Designing a minibinder for 30S ribosomal protein S24e

The target is 30S ribosomal protein S24e from Bacteroidota, or possibly one domain of it: MKKESKILTLHPEGKKGVNISLTRYEQIKKFIIDTVRTKKEISFGALADLAVSKLTGKFDGKVTWYIVTVKLDLEARRMIERIPGTSPHQLRIPAKKPTDPKK

The starting design is a 73-residue minibinder: SEQRQRDLVYEAMADVLAAITDPDAREELLAGARRAVDRLRREGVSERLVRFFVGFLANVRPEDAPEFWALVQ

Predicted starting complex, target first:
């Protein structure tokens, strides 16, 4: 007997989210966080292209849809952020609260 | 550049996602999708990439696929 766990995703503007498999959510979340951290700065389109390249055949689901869905959730939870003033938008991991006010 | 066009397409996908997952927002979704296609064309995005965007919508919401494909007619 296995329980299928689900998570209701968030939206940065407070709009209705999507109720999806927790296992798939966690898989895509890990990919996004690891990639954005490693690249330091990456556009959303480049992130999605990389996801398709690396996850097709390994992920049980539509990679593009999950990338879009989970990316919005992570922005709403402030686990990734858009870099202000970039076009197209670039993504980064938000900085920790620094003890050093200057860099 | 092609990377800029692809980035615009993925941002359009993100912009309509909330409406595409809400069954009560069908008319808002269709209006938003038309605005997105018009914007992509205005920005010089190729018809191939515009059709890629519309194909994403039709794949996520097959019951509305005829209306989505009508956007590129």
């Amino acid at each position: 007997m296995k329980k299928e766990s689900k998570i209701l995703t968030l939206h940065p503007e407070g709009k209705k989210g999507v109720n999806i498999s927790l296992t798939r959510y966690e898989q895509i979340k890990k990919f996004i966080i690891d990639t954005v951290r490693t690249k330091k700065e990456i556009s959303f389109g480049a992130l999605a292209d990389l996801a398709v390249s690396k996850l097709t055949g390994k992920f049980d689901g539509k990679v593009t849809w999950y990338i879009v869905t989970v990316k919005l959730d992570l922005e709403a939870r402030r686990m990734i952020e858009r870099i202000p003033g970039t076009s197209p938008h670039q993504l980064r991991i938000p900085a920790k609260k620094p003890t050093d006010p200057k860099k | 550049s092609e990377q800029r066009q692809r980035d615009l397409v993925y941002e359009a996908m993100a912009d309509v996602l909330a409406a595409i997952t809400d069954p009560d927002a069908r008319e808002e979704l269709l209006a938003g999708a038309r605005r997105a296609v018009d914007r992509l064309r205005r920005e010089g995005v190729s018809e191939r990439l515009v059709r890629f965007f519309v194909g994403f919508l039709a794949n996520v919401r097959p019951e509305d696929a005829p209306e989505f494909w009508a956007l590129v007619q």

The site spans helical stretches of the target around F44 to D49 and T64 to L72, flanked by loops bearing K15, V18, S43, P88 and H89. The binder's first helix supplies most contacts, helped by its third. All structures and binding effects here are computed predictions, with nothing measured in a laboratory. Each trial makes one substitution in the reference, the best binder so far.

Trial 1. Binder Y10, in the first helix, rests against target F44, G45 and A48 and hydrogen-bonds to D49. What does Y10->I mean for predicted binding? Result: Decline. The variant has no reliable pose. Isoleucine is hydrophobic, but probably cannot replace the broad ring and its hydroxyl.

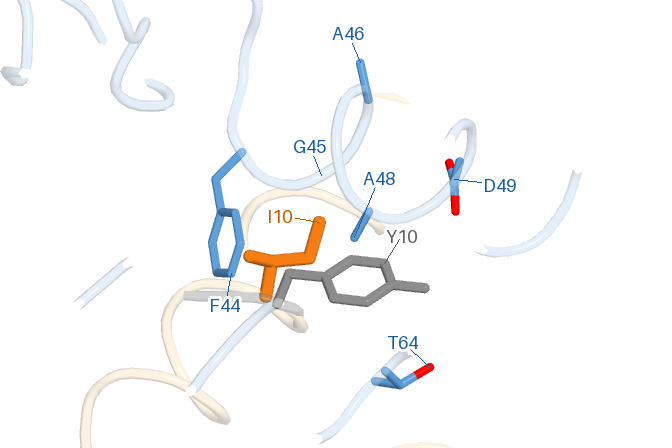
Y10->I, with the old side chain gray, the new one orange, and target residues including F44, G45 and D49 blue. Here and below, any dashes link polar atoms that lie close in one sampled model; the text follows the consensus of the predictions, so the two can differ.

Trial 2. Binder F56, in the third helix, lies against target T64 and W65. Would F56->Y tighten or loosen the modelled grip? Result: Loosen it. The binder's placement becomes uncertain. The added hydroxyl may be costly to bury without a hydrogen-bond partner.

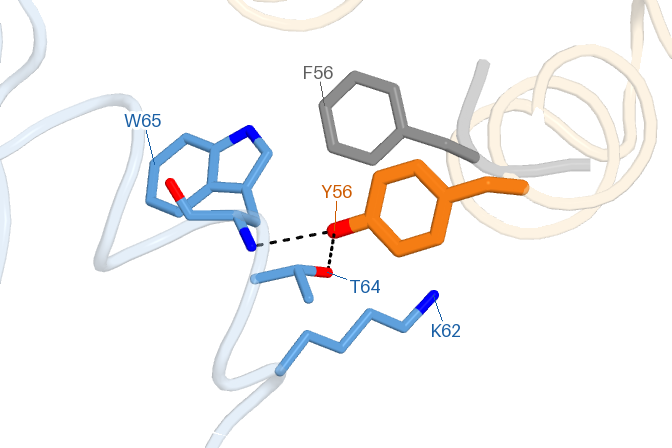
F56->Y beside target K62, T64 and W65.

Trial 3. Y10->H puts a different ring where the binder's tyrosine meets target F44, G45, A48 and D49. Does it weaken predicted binding? Result: Yes, it does. No dependable pose emerges. Histidine is smaller and more polar, and may be unable to cover this patch while reaching D49.

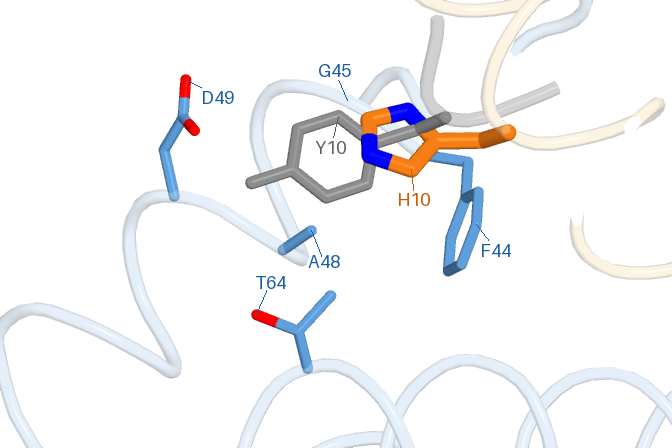
Y10->H beside target F44, G45, A48 and D49.

Trial 4. Binder D7, in the first helix, hydrogen-bonds to target S43 and the G45 backbone, and touches P88. Is D7->M enhancing, neutral or detrimental for computed affinity? Result: Detrimental. The new contacts are uncertain, but methionine probably gives up those hydrogen bonds without enough packing in return.

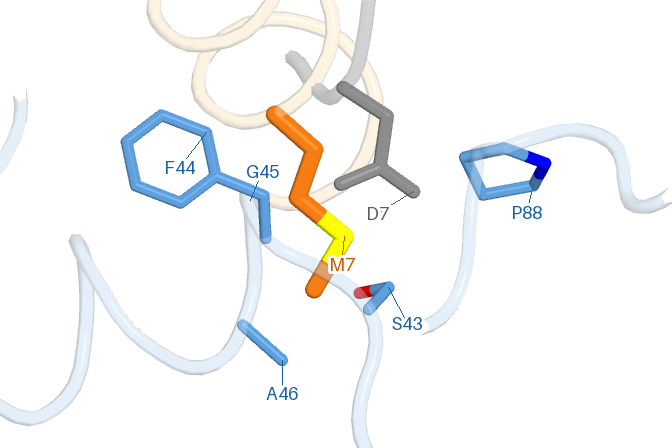
D7->M beside target S43, G45 and P88.

Trial 5. Y10->E replaces the binder ring that covers target F44, G45 and A48 and bonds to D49. What best describes the predicted change in binding? Result: A steep decline. The variant cannot be placed reliably. Glutamate likely loses the ring's packing while bringing a negative charge toward the negative D49.

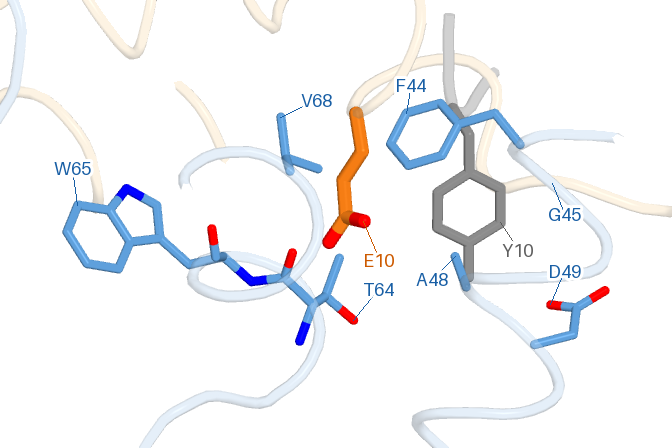
Y10->E beside target F44, A48 and D49.

Trial 6. D7->F swaps the binder's aspartate, next to target S43, G45 and P88, for an aromatic ring. Would the modelled grip tighten or loosen? Result: Neither, likely. F7 lies on target G45, A46 and D49. Other contacts shift: binder L17 and A18 gain backbone hydrogen bonds to target H11 and K15, while packing on target F44, T64 and T69 is reduced. Gains and losses seem to cancel, and the reference keeps D7.

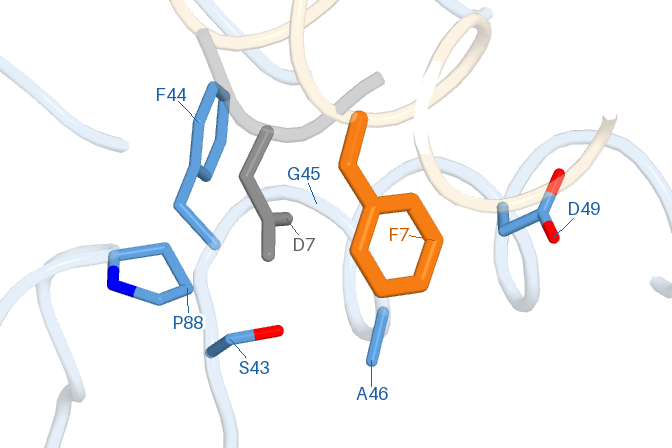
D7->F beside target S43, G45, A46 and D49.

Trial 7. D7->N keeps the shape of the binder residue bonded to target S43 and G45 but removes its charge. Is binding expected to weaken? Result: Yes. The pose is unresolved, though an amide may accept those hydrogen bonds less well than a carboxylate.

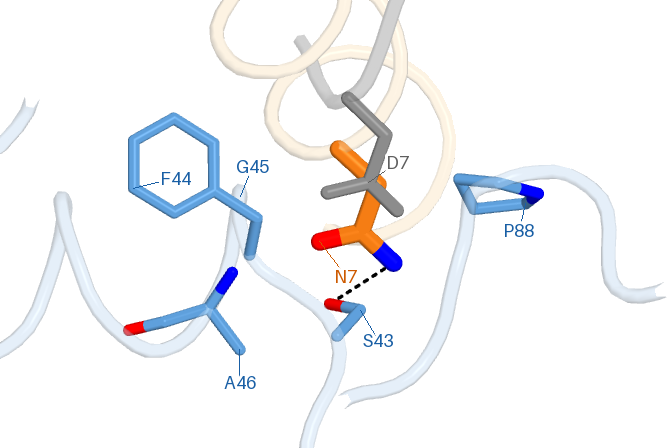
D7->N beside target S43, G45 and P88.

Trial 8. Binder R6, in the first helix, forms a salt bridge with target D49. How does R6->E rate for predicted affinity: enhancing, neutral or detrimental? Result: Detrimental. There is no trustworthy pose to inspect, but reversing the charge presumably turns attraction into repulsion.

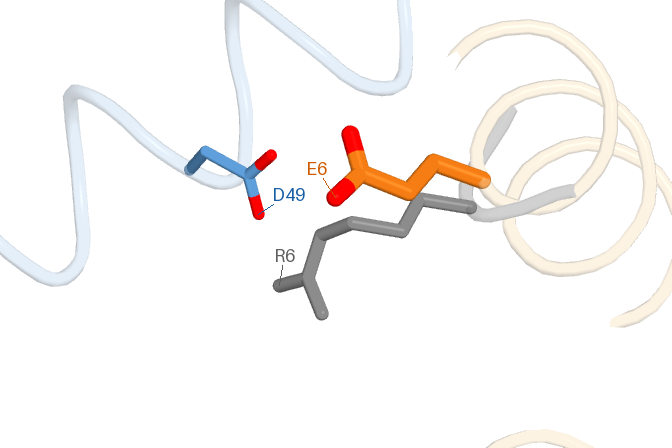
R6->E beside target D49.

Trial 9. Binder T21 ends the first helix, touching target V18 and W65. What is the computed binding consequence of T21->Y? Result: Essentially none. Y21 meets target G17 and V18 and hydrogen-bonds to T69, but leaves W65. This looks like an even trade, and the reference stands.

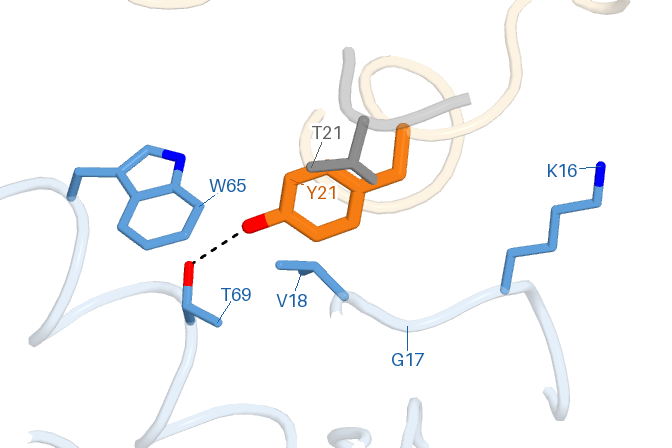
T21->Y beside target G17, V18, W65 and T69.

Trial 10. D7->A trims the binder side chain that reaches target S43, G45 and P88. Would it tighten or loosen the predicted hold? Result: Loosen it. The binder finds no convincing position. A methyl group probably offers neither aspartate's hydrogen bonds nor phenylalanine's compensating surface.

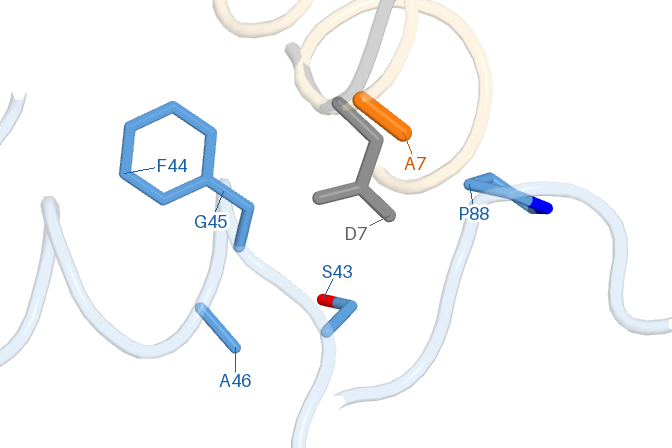
D7->A beside target S43, G45 and P88.

Trial 11. Binder E11, in the first helix, hydrogen-bonds to the backbone of target H89. Does E11->D weaken predicted binding? Result: No, it strengthens it greatly. D11 keeps that bond and nestles against target P88 and H89, suggesting that the shorter acid fits this loop more closely. Binder F56 gains target V68, although binder D7 loses its bond to target G45 and binder L17 leaves target T69 and L72. This variant becomes the reference.

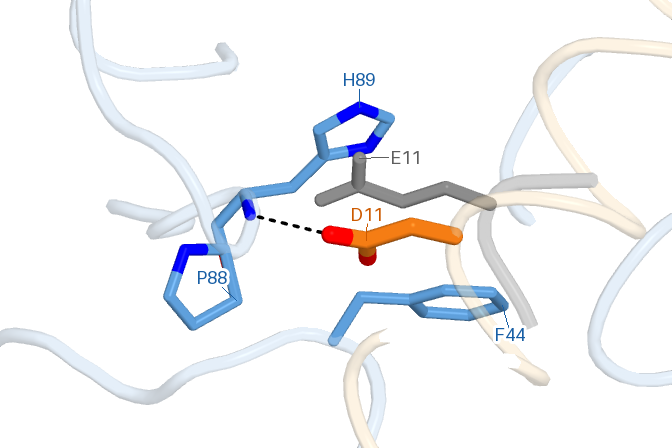
E11->D beside target F44, P88 and H89.

Trial 12. In the new reference, binder A18 in the first helix touches target L72 and makes a backbone hydrogen bond to target H11. Is A18->P enhancing, neutral or detrimental for modelled affinity? Result: Strongly detrimental. P18 touches target K15 instead, and binder D11 loses its bond to target H89. Binder A14 and F56 also lose packing. Proline lacks a backbone amide hydrogen and likely distorts the helix.

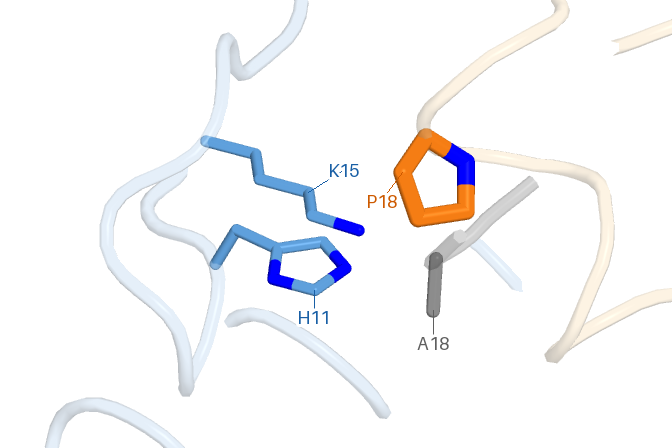
A18->P beside target H11 and K15.

Trial 13. Binder L17, in the first helix, sits against target V68, its backbone bonded to target H11. What change in predicted binding follows L17->N? Result: None to speak of. N17 contacts target V68 and L72, and binder L8 gains target P88 as binder F56 loses target V68. The position seems to tolerate a polar residue of similar size, but the reference keeps leucine.

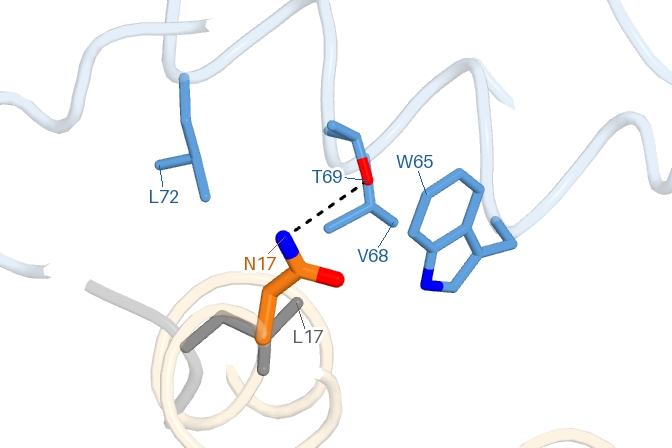
L17->N beside target W65, V68, T69 and L72.

Trial 14. Binder A14, midway along the first helix, touches target F44. Would A14->D tighten or loosen the computed grip? Result: Loosen it. D14 forms salt bridges with target K71 and R82 but approaches the negative E75, and binder D11 loses its packing against target H89. Repulsion and the cost of burying a charge may outweigh the bridges.

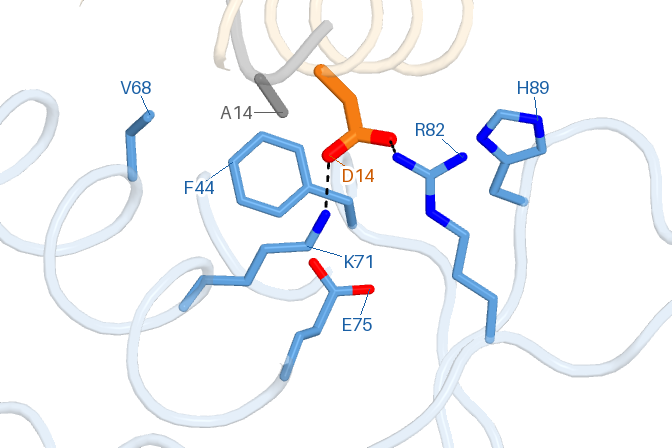
A14->D beside target F44, K71, E75 and R82.

Trial 15. With D11 in place, binder T21 rests against target K15. Does T21->Y weaken predicted binding in this setting? Result: Yes, it does. Y21 touches target V18 and W65 without the T69 hydrogen bond of trial 9, which may explain why a once neutral substitution now carries a cost.

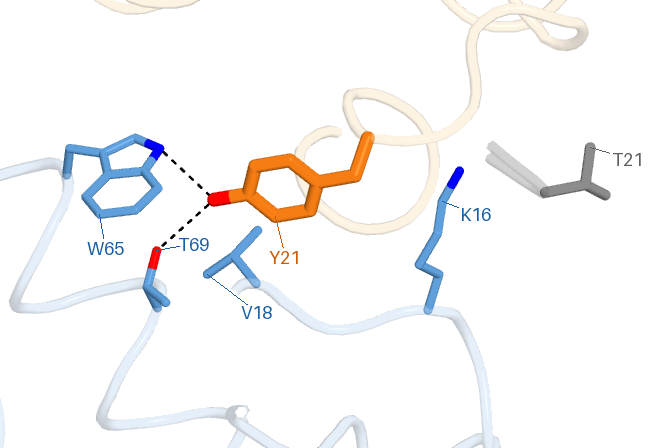
T21->Y beside target K16, V18, W65 and T69.

Trial 16. Binder A19, in the first helix, only grazes target K15. Is A19->S expected to be enhancing, neutral or detrimental for affinity? Result: Detrimental. S19 makes no lasting target contact, while binder D11 gains a hydrogen bond to target H89. The contacts do not explain the decline; serine's lower preference for helices might.

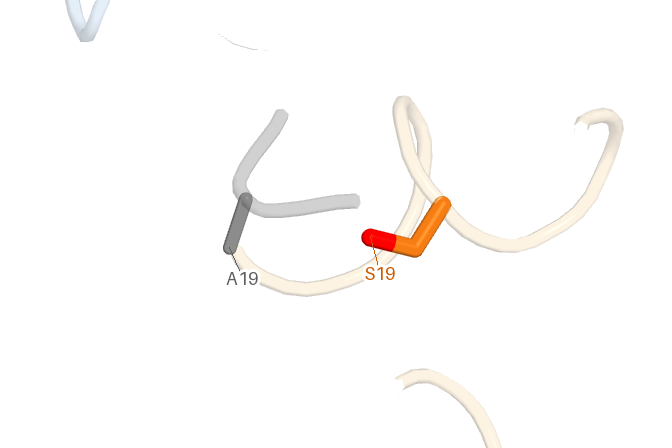
A19->S, with no target residue near enough to draw.

Trial 17. T21->N puts an amide where the binder's threonine touches target K15. What best describes the predicted change in binding? Result: A large improvement. N21 fits against target V18 and W65 and hydrogen-bonds to W65. Binder L17 regains target T69 and L72, and binder A18 meets target K15, while binder A14 and F56 release target F44 and V68, respectively. Tyrosine also reaches V18 and W65 in trial 15, so asparagine's compact size and hydrogen bond plausibly make the difference. The substitution is kept.

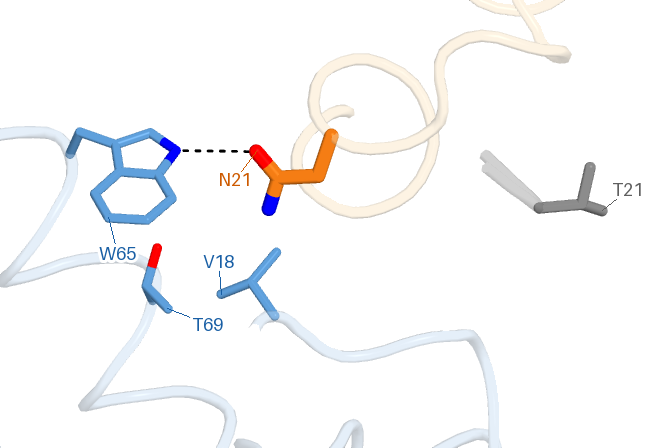
T21->N beside target V18, W65 and T69.

The best design carries E11->D and T21->N and is predicted to bind far better than the start: SEQRQRDLVYDAMADVLAAINDPDAREELLAGARRAVDRLRREGVSERLVRFFVGFLANVRPEDAPEFWALVQ

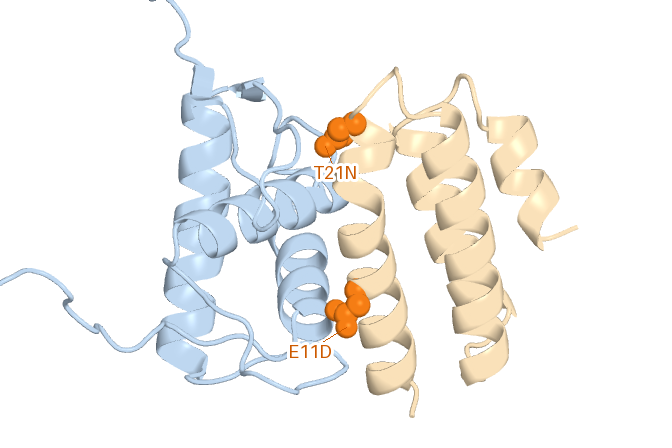
The final complex, with the target pale blue, the binder pale orange, and the substituted side chains D11 and N21 as orange spheres.

What does this target want from a binder? The predictions favor a first helix with tyrosine at 10, covering target F44, G45 and A48 and bonding to D49, and arginine at 6, pairing with that same aspartate. They favor short polar side chains at three other binder positions: aspartate at 7 for target S43, aspartate at 11 for the target H89 backbone, and, alongside D11, asparagine at 21 for target W65. Binder M13, L17, F56 and V60 provide hydrophobic packing along the target helix from T64 to L72. Phenylalanine at binder position 7 and asparagine at 17 are tolerated without clear gain.

In the binder, the predictions disfavor acids at 6, 10 or 14, isoleucine or histidine at 10, and methionine, asparagine or alanine at 7. They also argue against tyrosine at 56, tyrosine at 21 once D11 is present, and proline at 18 or serine at 19, which may unsettle the helix that carries most of the interface.